# Reading the interface between a minibinder and RsfS

The target was RsfS, the bacterial ribosomal silencing factor. Its binding site spanned the face of a β-sheet, a neighbouring helical stretch and the loops around them, with aromatic and aliphatic side chains in the middle and charged ones at the rim.

Target sequence: MAVAAARAALEKKAEAVLILDLRETSGYADFLVIGSGSSDRQLEAIAEGVEKELVAQGRRLIGAEGQRGGRWVLLDFGDIVVHVFHQEERSYYDLEGLWADAPRVAP

Starting binder, 80 residues: MKEKIREIAEGLNREELRESAKGAFILIVAMSRQKHIGGPPDKSEFEKTPFGPIADEINLKDLMEAIDIILEVRKKKMKQ

A model of the two together, with the target as the first chain:
Amino acid sequence: MAVAAARAALEKKAEAVLILDLRETSGYADFLVIGSGSSDRQLEAIAEGVEKELVAQGRRLIGAEGQRGGRWVLLDFGDIVVHVFHQEERSYYDLEGLWADAPRVAP
Amino acid sequence: MKEKIREIAEGLNREELRESAKGAFILIVAMSRQKHIGGPPDKSEFEKTPFGPIADEINLKDLMEAIDIILEVRKKKMKQ
């Protein structure tokens, strides 16, 4: 499921797409999928593509949030959480650095 | 609320700031989940951080500002 989300993001030309395996950490989520885009329009396309793919695979979107005027999009599927950042916000927030110890999964 | 958040953050070392940022990102998801399915958000991971005393006062907007402040302070300390 997390791989499908990452591939959907890549289909929308998302950059720096990562999957972090959080199953051995807190009960936050099983997987964290992170990607970035260069414009508000692309962020919307990435988020929409991910939602369509995971819904098609039987996941339910629990919630979606747009933060920082849409430069950070959060999609909550329960056991999979997806973050889509504008490129500038991606490097600033550095989620992969915060969870540097988490195993990475290849898309 | 910003002033309180900054006072706490500036008193923390780099690892404490990293753990606080992680707790804040987790709470963002919990608050988002609360908005959509109801019930109280699970604040436990944020409450474990030095920001625990303000966990009951913080809303989503304040939490976004807290993350910005925590990361700002952490980046300054990493350059030392």

All structures and binding effects described here were predicted by computation, and none was measured at the bench.

Binder helix 2 lay across the site, running from the target's Leu98 and Trp99, over Trp72 and Leu74, to the acidic Glu65 and Asp76. Binder helix 5 lay against the target's Arg68, Tyr92 and Tyr93. Each mutant was built on and compared with the reference, meaning the best design up to that point.

## Helix 2 and the hydrophobic centre

K22L/R33N/I67T came out far behind the starting design in the prediction. In the reference, binder Lys22 rested on the target's Leu98 and Trp99, and binder Ile67 on target Tyr93, while binder Arg33 formed a salt bridge with target Asp76 and a hydrogen bond to the backbone of Gly78. The mutant could not be placed reliably on the target. Each new side chain was smaller and may have fallen short of its partner, but their effects could not be separated.

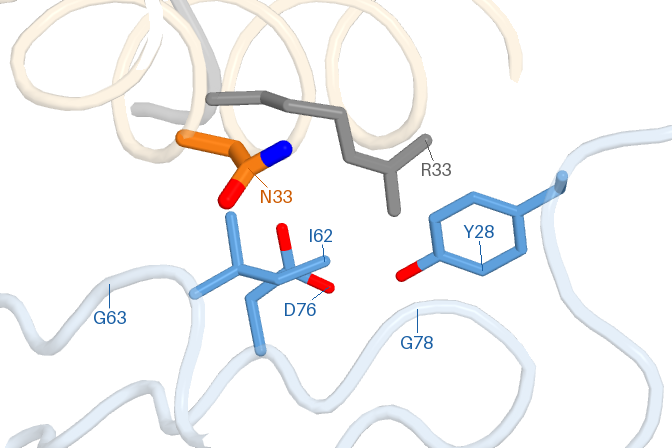
R33N, with the mutant laid onto the reference pose, showing the old side chain in gray, the new one in orange, and target Tyr28, Ile62, Gly63, Asp76 and Gly78 in blue. Only one of the repeated predictions is pictured each time, with dashes for its possible hydrogen bonds; the description keeps to bonds found in a majority of the models.

I28L left predicted binding about where it was and was not kept. Leucine sat against target Trp72 as isoleucine had, so either isomer seemed adequate for covering the indole. An added contact between binder Leu71 and target Leu98 brought no evident benefit.

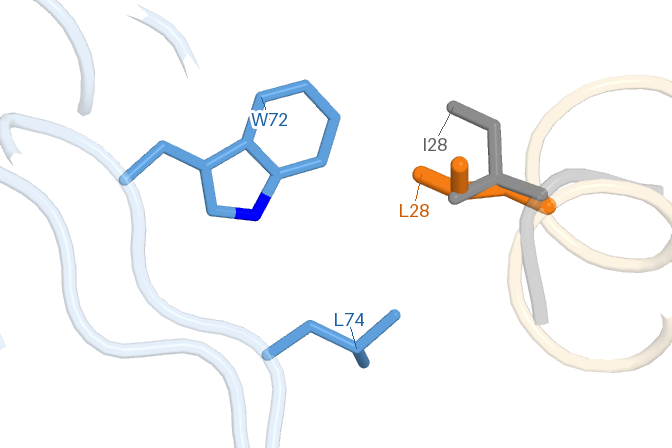
I28L beside target Trp72 and Leu74.

F25V/I37L/L60Y was more likely to bind, by the model, and became the reference. Binder Phe25 had reached the target's Trp72, Tyr93, Leu95, Leu98 and Trp99, whereas valine touched only Trp99. Binder Leu37 now settled against target Ile62, and binder Tyr60 leaned on target Gln67 and hydrogen-bonded to it, where the old side chains had only grazed these partners. The peripheral gains may have outweighed a central loss, or the smaller valine may have let the helix seat more comfortably.

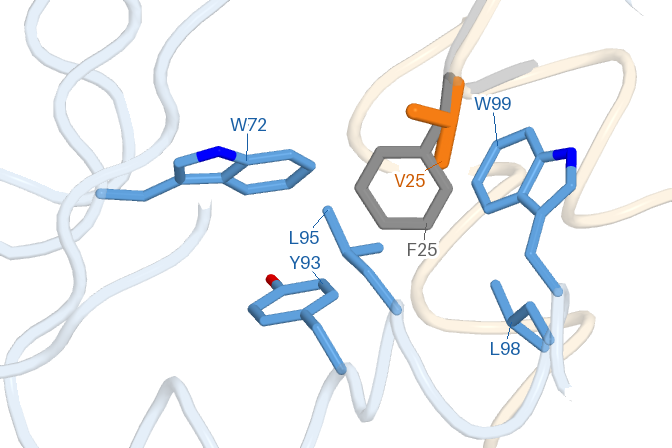
F25V among target Trp72, Tyr93, Leu95, Leu98 and Trp99.

A30G made no appreciable difference to the prediction, and alanine stayed. Neither residue at this helix 2 position held a lasting contact with the target, and glycine's usual cost to helix stability did not show.

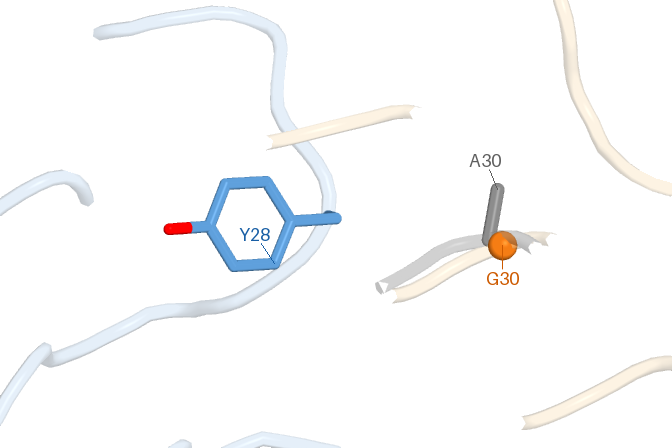
A30G with target Tyr28.

K22I/I26Y/R33V was expected to reduce affinity sharply. It put a β-branched residue where binder Lys22 had lain along target Leu98 and Trp99, and a bulky ring where binder Ile26 had fitted against target Tyr28 and Trp99. It also removed binder Arg33, which in this reference held target Asp76 and the backbones of Tyr28 and Gly78. No dependable complex emerged, leaving both crowding and lost polar bonds as possible causes.

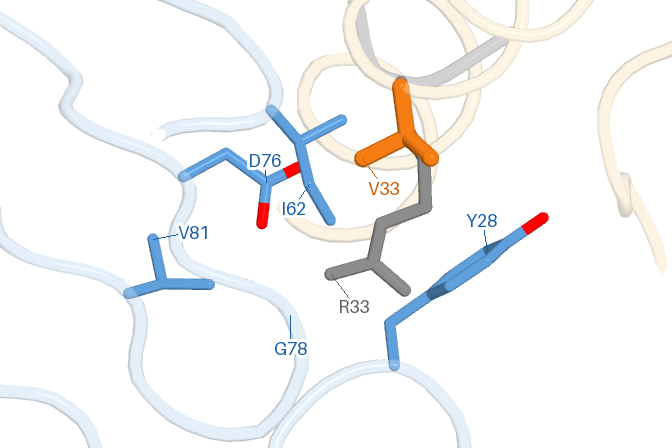
R33V, with the mutant laid onto the reference pose, near target Tyr28, Ile62, Asp76, Gly78 and Val81.

With I26M, the design was about as likely to bind as before, by the model, so the reference stood. Methionine kept the contacts with target Tyr28 and Trp99, suggesting that a flexible hydrophobic chain served these rings as well as a branched one.

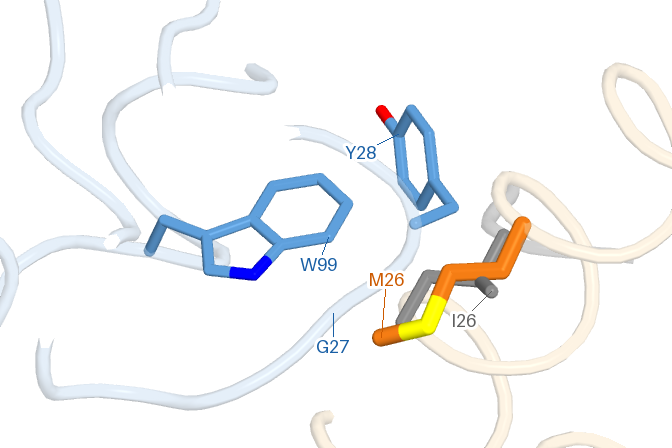
I26M alongside target Gly27, Tyr28 and Trp99.

## The acidic side of the sheet and the helix 5 flank

R33W fell far behind in the prediction. The binder adopted a different pose, with Trp33 against the target's Gln67, Arg68, Arg71 and Glu89, away from Asp76. Tryptophan offered bulk but neither the charge nor the spread of hydrogen-bond donors of a guanidinium group. As a lone mutation, it implied that Arg33 helped fix the position of the whole binder.

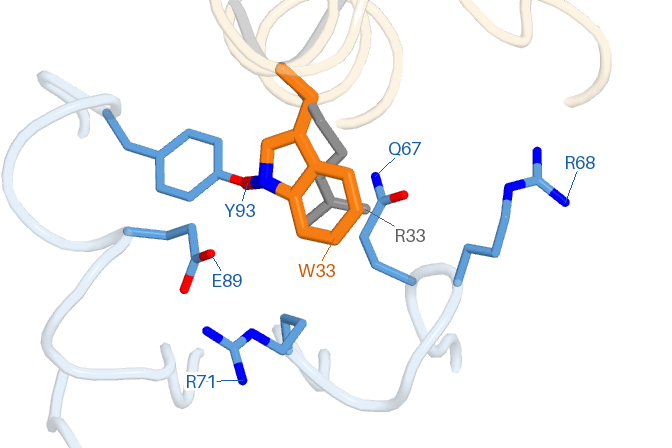
R33W, with the old binder laid onto the new pose, near target Gln67, Arg68, Arg71, Glu89 and Tyr93.

H36F/I67V/K75V made binding less likely, by the model. Binder Phe36 spread beyond histidine's footprint on target Ile62 and Gly63 to reach Leu61 and Ala64, and binder Val67 still met target Tyr93. However, binder Val75 gave up lysine's packing on target Tyr92 and its hydrogen bond to that residue's backbone, and binder Ser32 lost its hydrogen bond to target Glu65. The extra packing apparently failed to repay the polar losses, though no one mutation could be blamed.

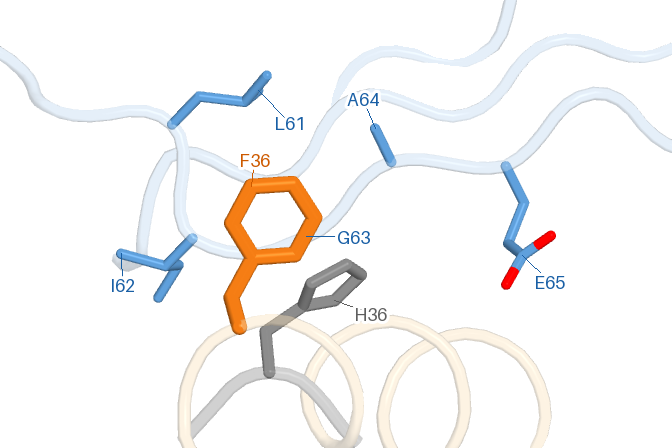
H36F against target Leu61, Ile62, Gly63, Ala64 and Glu65.

A large drop in affinity was predicted for R33Q. Glutamine, shorter and neutral, kept none of arginine's bonds around target Asp76 and merely brushed target Arg71 and Trp72. The binder shifted, and further along helix 2 its Arg18 and Ala21 came away from target Leu98. Polarity alone therefore seemed insufficient at position 33, which probably needed arginine's charge, reach or both.

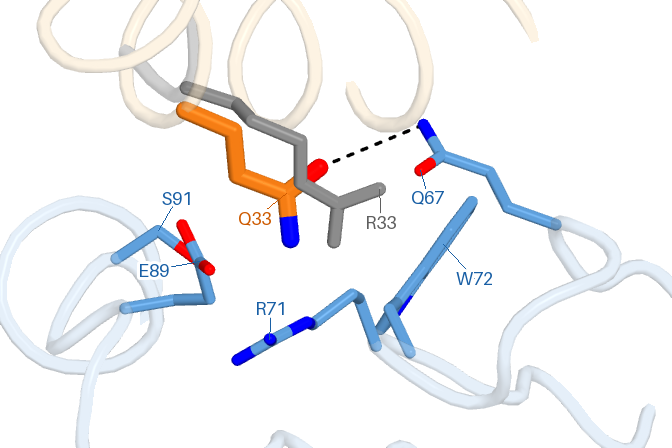
R33Q, with the old binder laid onto the new pose, near target Gln67, Arg71, Trp72, Glu89 and Ser91.

R33I/M64F/D68I was far less likely to bind, by the model. Besides removing binder Arg33, it took away binder Asp68, which had paired with target Arg68 and hydrogen-bonded to target Tyr92 and Tyr93. It also set a rigid ring where binder Met64 had lain on target Gln67, Arg68 and Trp72. The mutant's placement was too uncertain to read, but replacing charged partners with hydrophobic ones on both helices plausibly contributed.

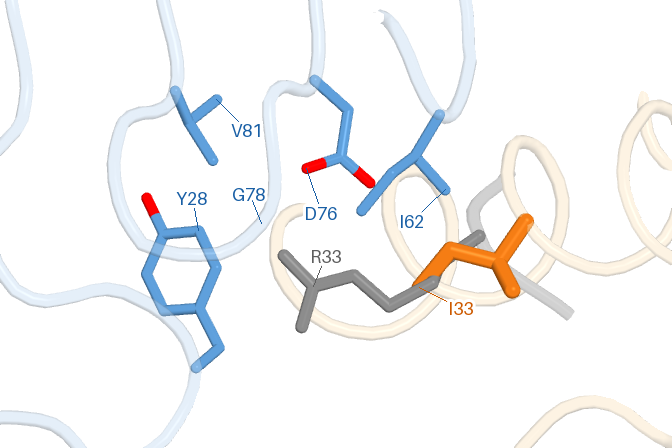
R33I with target Tyr28, Ile62, Asp76, Gly78 and Val81.

I28L/A55V/K76R came out ahead in the prediction, and all three mutations were carried forward. The contacts did not explain why. Binder Leu28 stayed on target Trp72, while position 55 in helix 4 and position 76 in helix 5 had no stable target partner before or after. Binder Tyr60 and Leu71 even lost their packing on target Gln67 and Tyr92, respectively. I28L alone had been neutral, but with Phe25 still nearby, so its share here remained open.

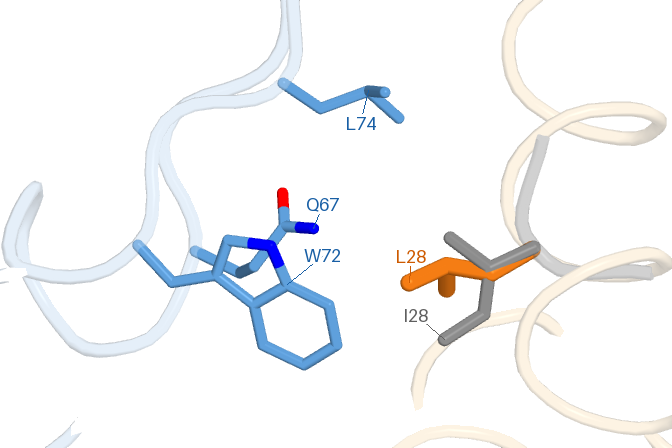
I28L with target Gln67, Trp72 and Leu74.

Against this new reference, R33V/L37F/L71Y was expected to reduce affinity greatly. Binder Phe37 stayed on target Ile62, and binder Tyr71 extended from target Tyr93 to Tyr92 and Leu98, adding a hydrogen bond to the Tyr93 backbone. Binder Val33 touched target Ile62 and Asp76 but could supply neither the salt bridge nor the hydrogen bonds of arginine, and binder Ser32 again lost its bond to target Glu65. Given the single mutants at position 33, the missing arginine was the likeliest cause.

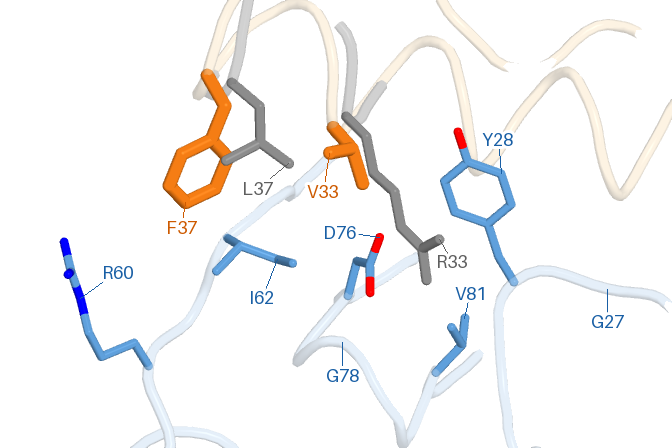
R33V and L37F with target Gly27, Tyr28, Arg60, Ile62, Asp76, Gly78 and Val81.

## The middle of helix 2 and the loop beyond it

I26H/L28M/Y60L came out roughly level in the prediction and was not adopted. Binder His26 kept target Tyr28 but lost Trp99, binder Met28 still covered target Trp72, and binder Leu60 only skimmed target Gln67, without tyrosine's hydrogen bond. Unless the mutations offset one another, neither lost contact appeared essential, which cautioned against crediting Tyr60 alone for the earlier gain.

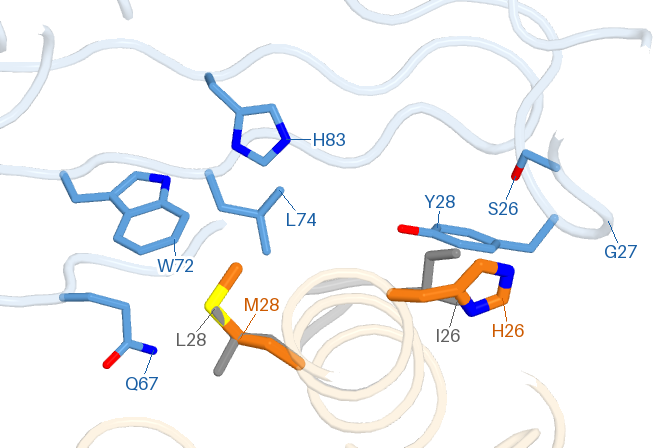
I26H and L28M with target Ser26, Gly27, Tyr28, Gln67, Trp72, Leu74 and His83.

Predicted affinity was essentially unchanged by S32I, and serine was retained. Isoleucine could not hydrogen-bond to target Glu65, but it still lay against that side chain and also reached target Leu74. At this boundary between the acidic rim and the hydrophobic centre, new packing seemed to compensate for the lost bond.

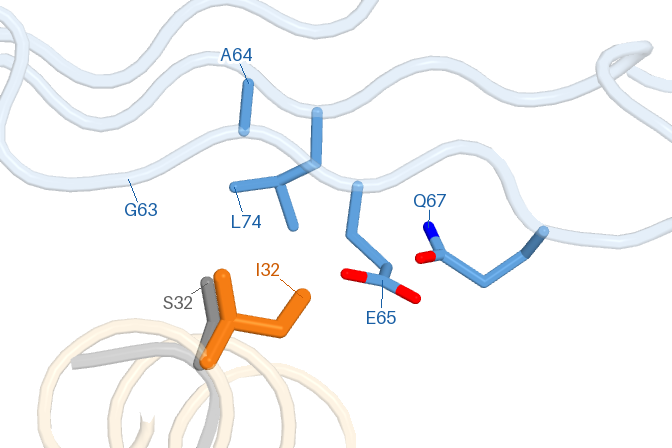
S32I near target Gly63, Ala64, Glu65, Gln67 and Leu74.

P41A was expected to enhance affinity and became the reference. Neither proline nor alanine in this binder loop engaged the target consistently. Elsewhere, binder His36 regained a hydrogen bond to target Glu65, and binder Leu71 returned to target Tyr92. Releasing proline's constraint on the backbone may have let the helices settle better, although that indirect explanation was only an inference.

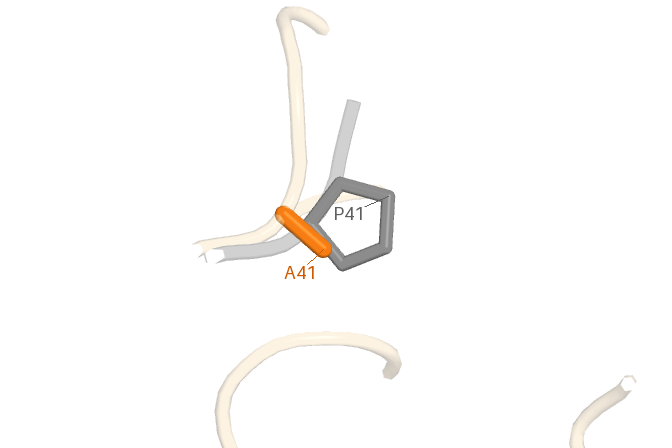
P41A in the binder, with no target residue close enough to be drawn.

## Charged residues around the rim

R18L/L37W/E45T landed far behind in the prediction. Binder Leu18 still touched target Leu98 but lacked arginine's hydrogen bond to that residue's backbone and its salt bridge with target Asp101. Binder Trp37 added a contact with target Arg60 and a hydrogen bond to the Ile62 backbone, while binder Thr45 lost only a glancing approach to target Ser26. Binder Arg33 also let go of the target's Tyr28 backbone. Losing Arg18 was a reasonable explanation, but no mutant isolated it.

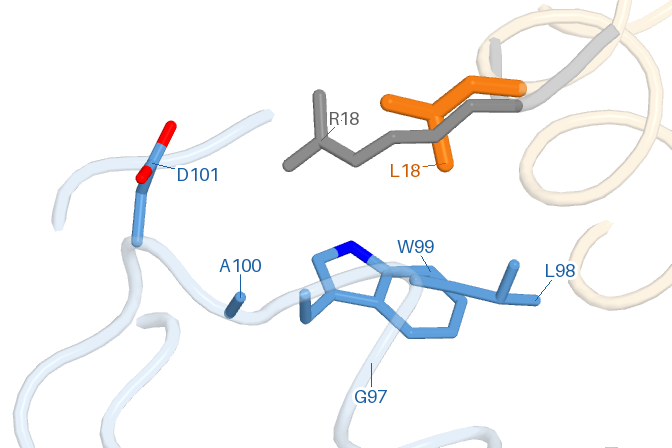
R18L beside target Gly97, Leu98, Trp99, Ala100 and Asp101.

By the model, S32D was less likely to bind. Aspartate put a negative charge next to target Glu65, where serine had offered a hydrogen bond. Binder Val29 also lost target Leu74 and Val81, and binder Met64 no longer lay against target Arg68. Because isoleucine had given up the same hydrogen bond without penalty, charge repulsion was the more convincing reason.

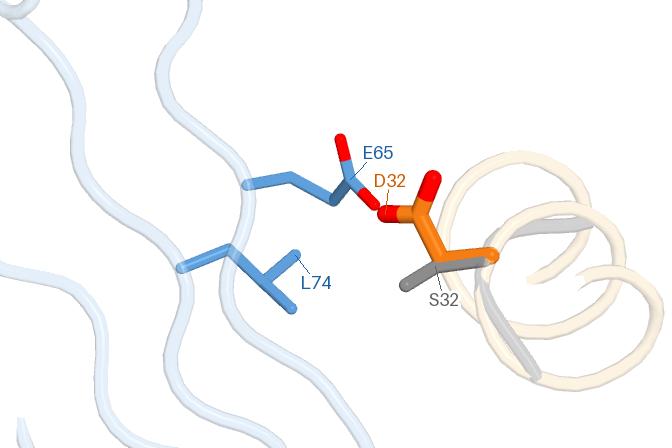
S32D with target Glu65 and Leu74.

For K22R/E45I/D68E, the expected loss of affinity was large, and no trustworthy pose was obtained. Binder Lys22 had lain on target Leu98 and Trp99, binder Glu45 had scarcely reached target Ser26, and binder Asp68 had linked target Arg68, Tyr92 and Tyr93. Both K22R and D68E preserved charge, so side-chain length or shape may have mattered, though E45I could also have disturbed binder helix 3.

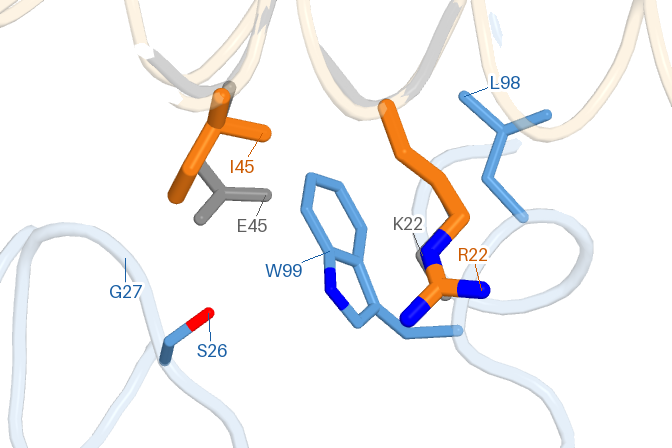
K22R and E45I, with the mutant laid onto the reference pose, near target Ser26, Gly27, Leu98 and Trp99.

D68Q came out far behind the reference in the prediction. Binder Gln68 preserved the hydrogen bond from its own backbone to target Tyr92, along with the hydrogen bond and packing at target Tyr93. It still touched target Arg68, but the salt bridge was gone. With so much else intact, the negative charge appeared to be what this position chiefly contributed.

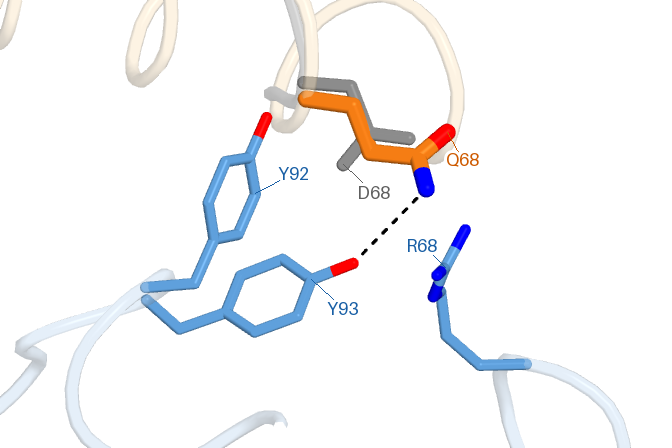
D68Q among target Arg68, Tyr92 and Tyr93.

## The interface as a whole

The best design overall was the reference established by P41A, which carried F25V/I28L/I37L/P41A/A55V/L60Y/K76R and came out far ahead of the start in the prediction, with a confidently modelled interface.

Final binder sequence: MKEKIREIAEGLNREELRESAKGAVILLVAMSRQKHLGGPADKSEFEKTPFGPIVDEINYKDLMEAIDIILEVRKRKMKQ

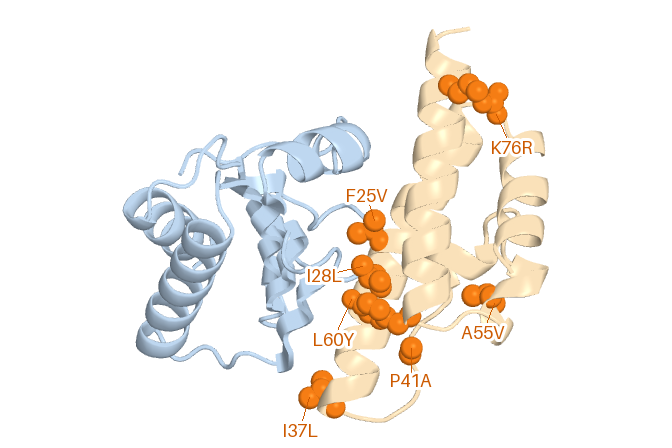
The whole final complex, with the target in pale blue, the binder in pale orange and the side chains that differ from the start as orange spheres.

The predictions favored a binder that covered the hydrophobic centre of RsfS and matched the charges around it. The clearest preferences were arginine at binder position 33, facing target Asp76 and the nearby backbone, and aspartate at binder position 68, facing target Arg68. Binder Arg18 by target Asp101, Lys22 by target Trp99, His36 by target Glu65 and Lys75 by target Tyr92 also looked worth preserving, though that evidence came only from combined mutations.

Between the charged anchors, the predictions favored modest aliphatic side chains: binder Val25 and Ile26 on target Trp99, Leu28 on target Trp72, Val29 on target Leu74 and Val81, Leu37 on target Ile62, and Ile67 and Leu71 on target Tyr93. Binder positions 26, 28 and 32 accepted alternatives, and alanine was preferred to proline at 41, outside the contact surface. The changes to avoid were placing an acid beside target Glu65, neutralizing binder Asp68 and replacing binder Arg33, even when the new side chains offered more hydrophobic contact.